# Designing a nanobody against a putative pterin-4-alpha-carbinolamine dehydratase

The target is a putative pterin-4-alpha-carbinolamine dehydratase from Synechococcus.

Target sequence: MARLLNDSELKELPSILPGWQVQDGKIKRTWRFNDFSEAFAFMVRVAMAAEQLGHHPDWSNSWNKVSIELVCHDLGGISDLDINLAKQINQICP

Starting nanobody, numbered sequentially along the chain: QVQLQESGGGLVQPGGSLRLSCAASGTDSEDSWHGWYRQAPGKERELVASILTEDIAFYAESVEGRFTISRDNVKNTLYLQMNSLKPEDTAMYYCRDYSSESWGQGTQVTVSS

Modelled complex:
């Protein structure tokens, strides 16, 4: 089901997933909202998408800031599940 | 080594449709990420659409809703269905296999009245 992206594929990620960076073997993106309520609402919507997909982020929130990191821990790298979740997150908040 | 051959280009009137094909041969690219790019005269090559899986496809804003990327893994063939074509879509269209960083030779699409 899940497969790892190779180095050549990882080089192309910024062109299709705006805002996401490949770093430390993961894909990462940070958002800043107007206040905590908007940041938390965003996190709730992301949580619903993650649960439906069965793939969950490593993330943190501080006030209006949300930082999300995606990696497939079982495969030890960036997988198509990470890309799918990142795409859904971008649809929630571009 | 992956070899890519595009076909299906041609001359079409505005509002018309074309279906581009890209046949892959060589090493297995069935699960590879693939894309379509285009290059108009005097412009840089730009991404049109890419497909990672059947369910994960990405489109340039200028073509969204009009173009559809798909893949037939049995035939090892990538498709680009282009509907509601505009003169601005005139370009040489190339397919790309991201895993091997391979390009095809291109197929010309010309949209003119």
């Amino acid at each position: 089901m899940a497969r790892l992206l190779n180095d050549s594929e990882l080089k192309e990620l910024p062109s299709i997933l705006p805002g996401w960076q490949v770093q430390d073997g993961k894909i990462k993106r940070t958002w800043r909202f107007n206040d905590f309520s908007e940041a938390f609402a965003f996190m709730v919507r992301v949580a619903m998408a993650a649960e439906q997909l069965g793939h969950h982020p490593d993330w943190s929130n501080s006030w209006n800031k949300v930082s999300i990191e995606l990696v497939c821990h079982d495969l030890g790298g960036i997988s198509d599940l990470d890309i799918n979740l990142a795409k859904q997150i971008n649809q929630i908040c571009p | 080594q992956v070899q890519l051959q595009e076909s299906g280009g041609g001359l079409v009137q505005p509002g018309g449709s074309l279906r581009l094909s890209c046949a892959a041969s060589g090493t297995d690219s069935e699960d590879s990420w693939h894309g379509w790019y285009r290059q108009a005269p005097g412009k840089e090559r730009e991404l049109v659409a890419s497909i990672l899986t059947e369910d994960i496809a990405f489109y340039a804003e200028s073509v969204e809703g009009r173009f559809t990327i798909s893949r037939d893994n049995v035939k090892n063939t990538l498709y680009l269905q282009m509907n509601s074509l505009k003169p601005e879509d005139t370009a040489m269209y190339y397919c790309r296999d991201y895993s091997s960083e391979s390009w095809g030779q291109g197929t010309q699409v010309t949209v003119s009245s």

Every structure and every effect on binding here is a computed best guess, and none has been measured.

## The CDR loops against the target's helices

The binder's F58, in CDR2, rests against target I16, L17, I83 and K87. Is F58Y a gain-of-affinity substitution?

Prediction: No, it reduces affinity sharply. The variant has no reliable placement on the target. Tyrosine adds only a hydroxyl, but this largely hydrophobic patch probably has little room or no partner for it.

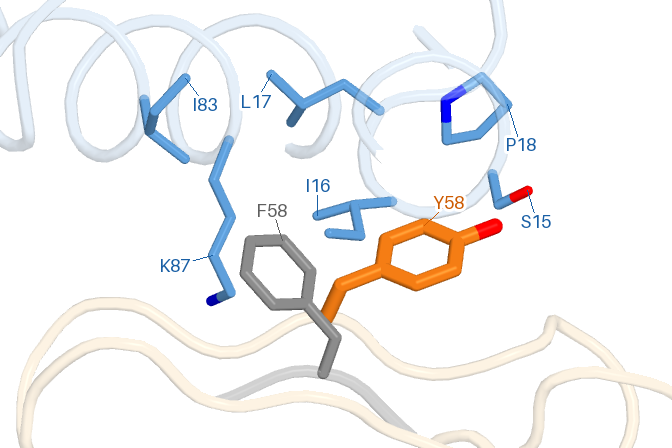
F58Y near target I16, L17, I83 and K87, with the old side chain gray, the new one orange and target residues blue. These views use one predicted model apiece and draw its polar contacts as dashes; some don't hold up in repeat predictions, and the text doesn't count them.

In CDR3, the binder's Y98 lies against target E12. How is binding affected by Y98I?

Prediction: Positively, and this becomes the best design so far. I98 touches both E9 and E12, although the binder's W33 loses its backbone hydrogen bond to E9. A compact, branched side chain may fit the carbon stems of these glutamates better than a ring does.

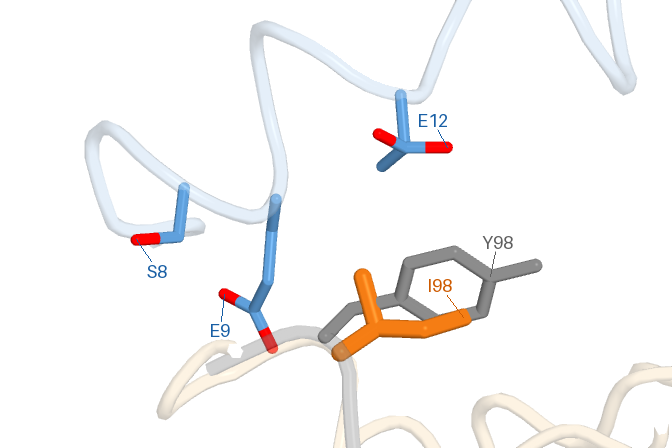
Y98I beside target S8, E9 and E12.

With I98 in place, the binder's F58 contacts target I16, I83 and K87. Plainly put, does F58K help or harm binding?

Prediction: It harms binding severely. No convincing complex emerges. Lysine would bring a charge against the isoleucines and close to the like-charged K87, so this site seems to want a nonpolar partner.

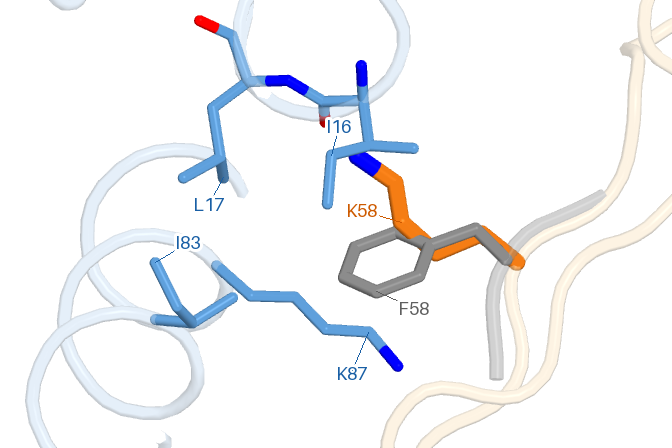
F58K laid onto the earlier pose, with target I16, L17, I83 and K87.

The binder's W33, in CDR1, spreads over target E9, E12, L13 and I16. What is your verdict on W33L: a help, a hindrance, or neither?

Prediction: A major hindrance. The binding arrangement becomes uncertain. Leucine is hydrophobic too, but presumably too small to cover the stretch of helix that the indole spans.

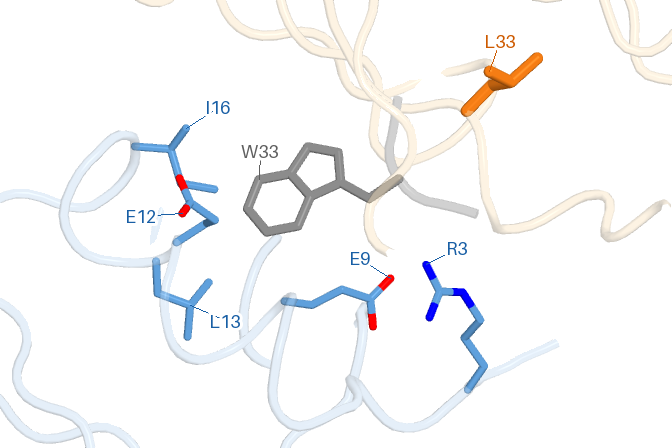
W33L laid onto the earlier pose, with target E9, E12, L13 and I16.

The binder's S99 makes a backbone hydrogen bond to target N6, and both touches and hydrogen-bonds to E9. Does S99T damage binding?

Prediction: It doesn't; binding is about the same, and serine stays. Threonine preserves these contacts, probably because it also carries a hydroxyl. The binder's I98 gains a backbone hydrogen bond to target S8, with no evident benefit.

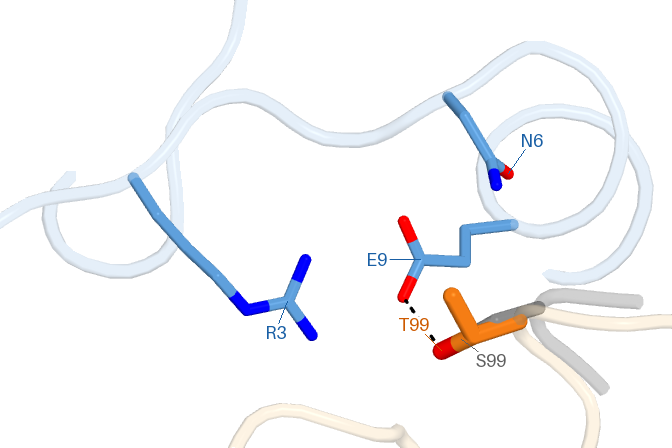
S99T beside target R3, N6 and E9.

The binder's D31 grazes target R3 and E9, its L52 sits against D80 and I83, and its I98 meets E9 and E12. Do D31N, L52I and I98Y together bring a gain in affinity?

Prediction: No, they reduce it greatly. The variant cannot be placed with confidence. Restoring tyrosine undoes an earlier gain, while the other substitutions remove a charge and move a side-chain branch, and their effects cannot be separated.

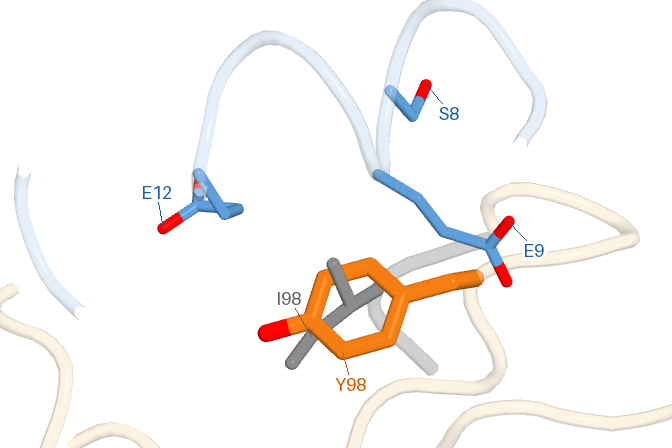
I98Y, part of the combined variant, beside target S8, E9 and E12.

The binder's E101, in CDR3, touches target S8 and hydrogen-bonds to it. How does E101Y affect binding?

Prediction: Negatively. Tyrosine leans on S8 and K11 but loses the hydrogen bond, while the binder's I98 gains a backbone bond to S8. Glutamate may simply suit this polar spot near a lysine better; in the starting design it forms a salt bridge with K11.

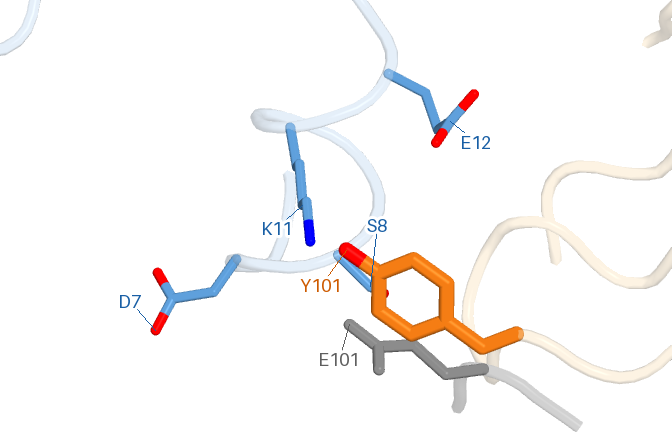
E101Y beside target D7, S8, K11 and E12.

Return to the binder's W33, lying across target E9, E12, L13 and I16. Does W33N help or harm?

Prediction: It harms binding badly. No dependable binding mode remains. Small, polar asparagine probably cannot replace the broad surface that tryptophan offers L13 and I16.

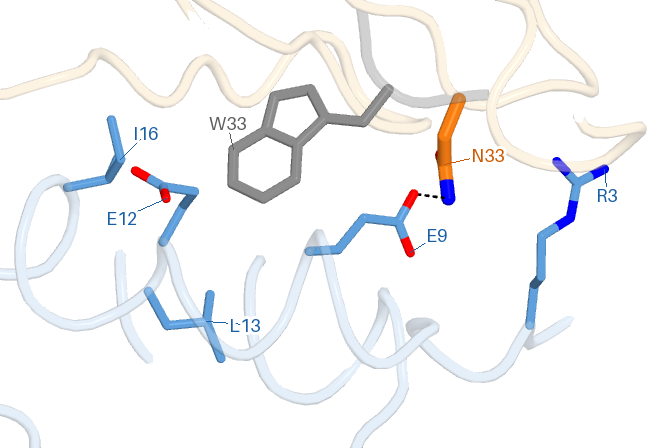
W33N near target E9, E12, L13 and I16.

## The target's N-terminal stretch and the helix around I83

The binder's S32 only brushes target R3, and its A57 makes a backbone hydrogen bond to K87. Its S99 hydrogen-bonds to N6 and E9. What would you call S32A, A57T and S99T together: a help, a hindrance, or neither?

Prediction: A help, and all three are carried forward. The substituted positions keep their contacts, and the changes appear elsewhere. The binder's W33 gains target L5 and I83 and lets go of E12, while its framework residue L47 reaches target I16. The nanobody may be settling a little differently. S99T alone was about neutral, but no single substitution can be credited with the gain.

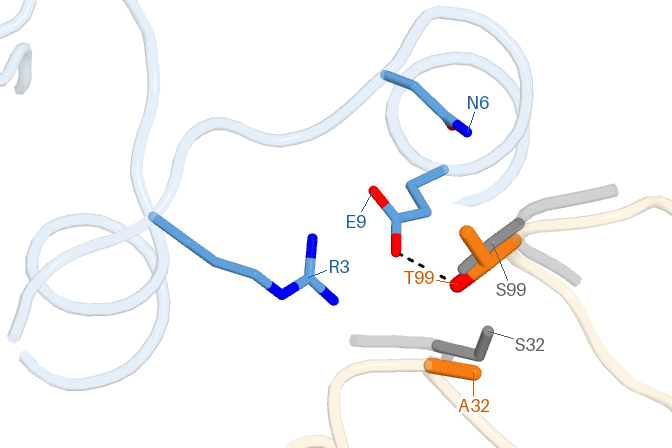
S99T and S32A with target R3, N6 and E9.

In CDR2, the binder's I56 rests on target N84. Does I56L damage binding?

Prediction: It doesn't; binding improves, giving a new best design so far. L56 touches I83 as well as N84. The binder's W33 returns to target E12 and leaves L5 and I83, and its L47 loses I16. Leucine branches farther from the backbone than isoleucine, which plausibly helps it reach the hydrophobic I83.

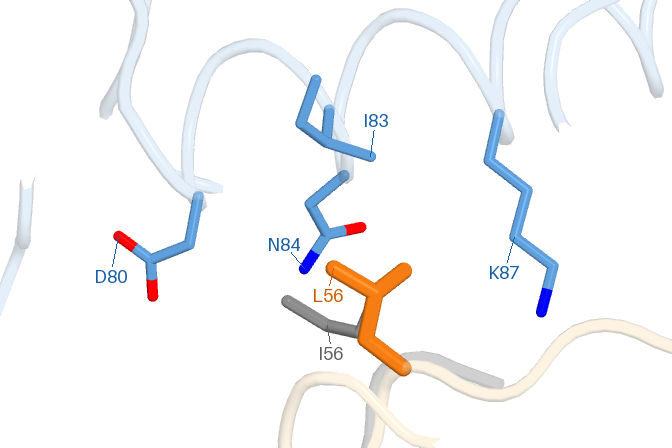
I56L beside target D80, I83, N84 and K87.

## CDR1 and CDR3 around the target's first helix

The binder's A32 has only a glancing contact with target R3. Is A32W a gain-of-affinity substitution?

Prediction: No, it reduces affinity. Tryptophan can stack on arginine, yet here it still only skims R3. The contacts do not explain the loss, though the bulk may disturb the loop beside the binder's W33.

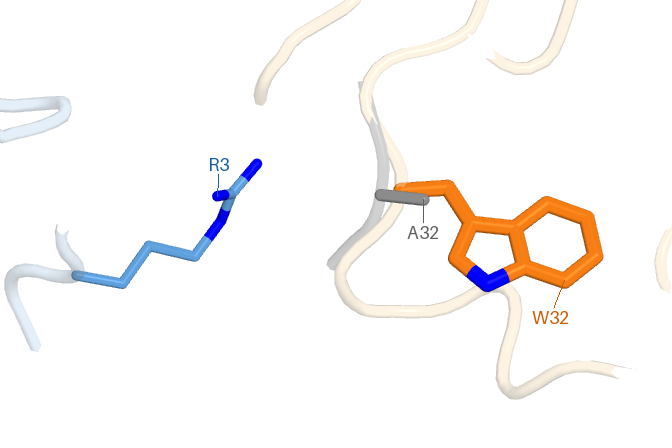
A32W beside target R3.

The binder's D28, in CDR1, makes no consistent contact with the target. How is binding affected by D28I?

Prediction: It isn't, really, and aspartate stays. Isoleucine finds no lasting partner either, so this position is probably too far from the target for its chemistry to count for much.

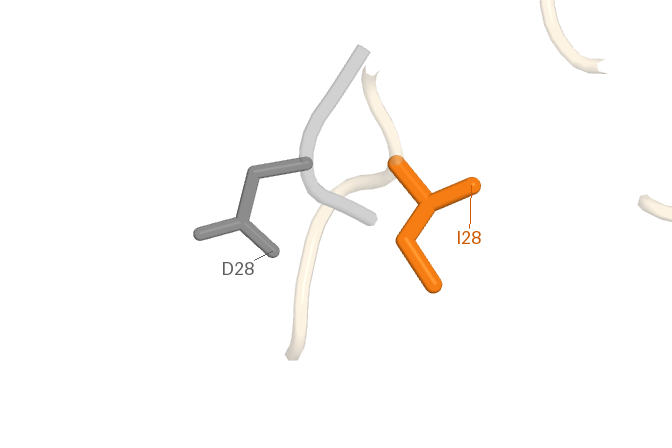
D28I, with no target residue close enough to be drawn.

The binder's I98 lies against target E9 and E12, with a backbone hydrogen bond to S8. Its T99 hydrogen-bonds to N6 and E9, and its E101 touches S8. Do I98L, T99V and E101K together help or harm binding?

Prediction: They harm it greatly. No trustworthy complex results. Valine lacks threonine's hydroxyl, lysine reverses a charge near target K11, and leucine changes the shape presented to the helix. Any of these could contribute.

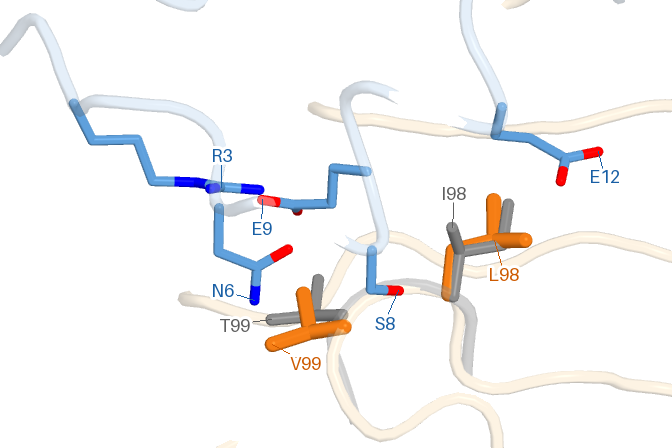
T99V and I98L laid onto the earlier pose, with target N6, S8, E9 and E12.

The binder's E30, in CDR1, has no regular partner on the target. Your verdict on E30S: a help, a hindrance, or neither?

Prediction: Neither, really, so glutamate is kept. Serine does not engage the target consistently either, which suggests that the charge here contributes little.

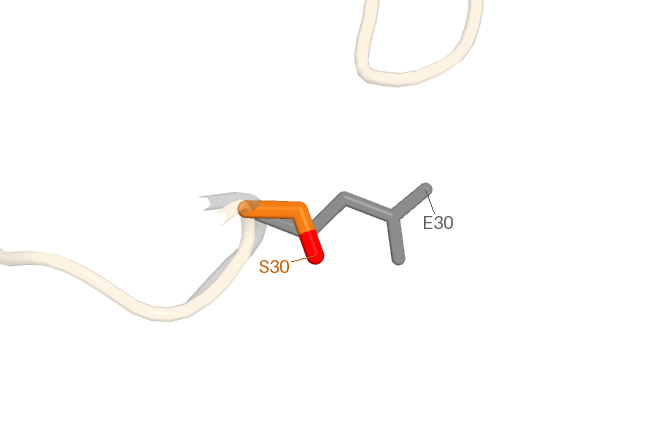
E30S, with no target residue near enough to show.

Consider the binder's I98 by itself, set against target E9 and E12 and making its backbone bond to S8. Does I98R damage binding?

Prediction: It does; binding suffers heavily. Arginine might be expected to pair with the glutamates, but the variant finds no well-defined position on the target. Since isoleucine also outperforms tyrosine, a compact fit probably matters more here than complementary charge.

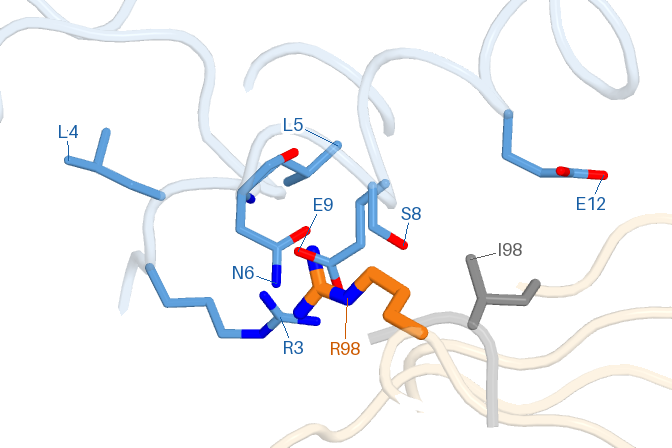
I98R laid onto the earlier pose, with target residues including N6, S8, E9 and E12.

The binder's W33 also touches target E9 and E12, along with L13 and I16. Plainly, does W33K help or harm?

Prediction: It harms binding severely. The nanobody is modelled in a different orientation, where K33 touches target L4 and forms a salt bridge with D7. That bridge belongs to another interface and adds nothing to the original one. Like leucine and asparagine, lysine seems unable to stand in for the broad ring.

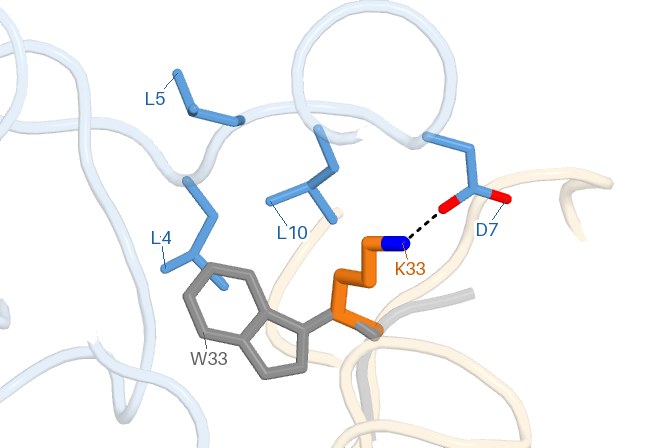
W33K with the old binder laid onto the new pose, near target L4, L5, D7 and L10.

## The interface as a whole

The best design overall carries S32A, I56L, A57T, Y98I and S99T. It is predicted to bind far better than the starting nanobody, and its interface is modelled with confidence.

Final sequence: QVQLQESGGGLVQPGGSLRLSCAASGTDSEDAWHGWYRQAPGKERELVASILTEDLTFYAESVEGRFTISRDNVKNTLYLQMNSLKPEDTAMYYCRDITSESWGQGTQVTVSS

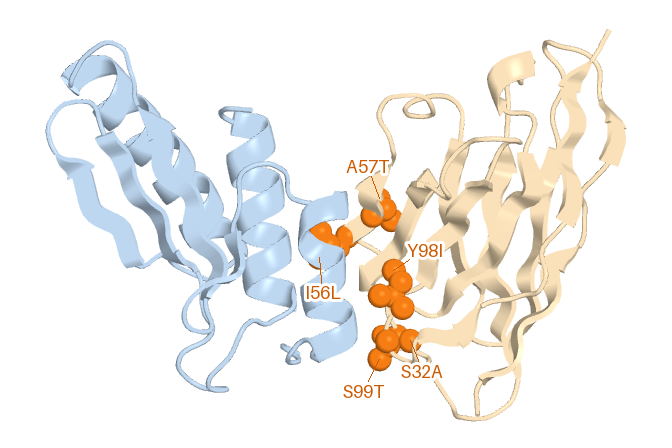
The final complex, with the target pale blue, the binder pale orange and the side chains that differ from the start as orange spheres.

So what does this target want from a binder? The predictions favor nonpolar side chains shaped to its helices. That means tryptophan at binder position 33 across target E9, E12, L13 and I16, and phenylalanine at 58 against I16, I83 and K87. They also favor leucine at 56 to reach I83, and compact isoleucine at 98 against E9 and E12.

Around this core, the favored design keeps its polar contacts: a hydroxyl-bearing residue at binder position 99 for target E9, glutamate at 101 beside S8, and backbone hydrogen bonds to R3, N6, S8 and K87. A32 and T57 are supported only in combination with T99. The binder's R96 forms a salt bridge with target E12, its Y37 hydrogen-bonds to the same glutamate, and its L52 covers D80 and I83, though no variant tests these individually.

The predictions argue against shrinking the binder's W33, adding polarity at 58, placing a bulky ring at 32 or 101, or putting a positive charge at 33 or 98 merely because glutamates are nearby. They show little to gain from the substitutions tried at 28 and 30, which lie outside the contact surface.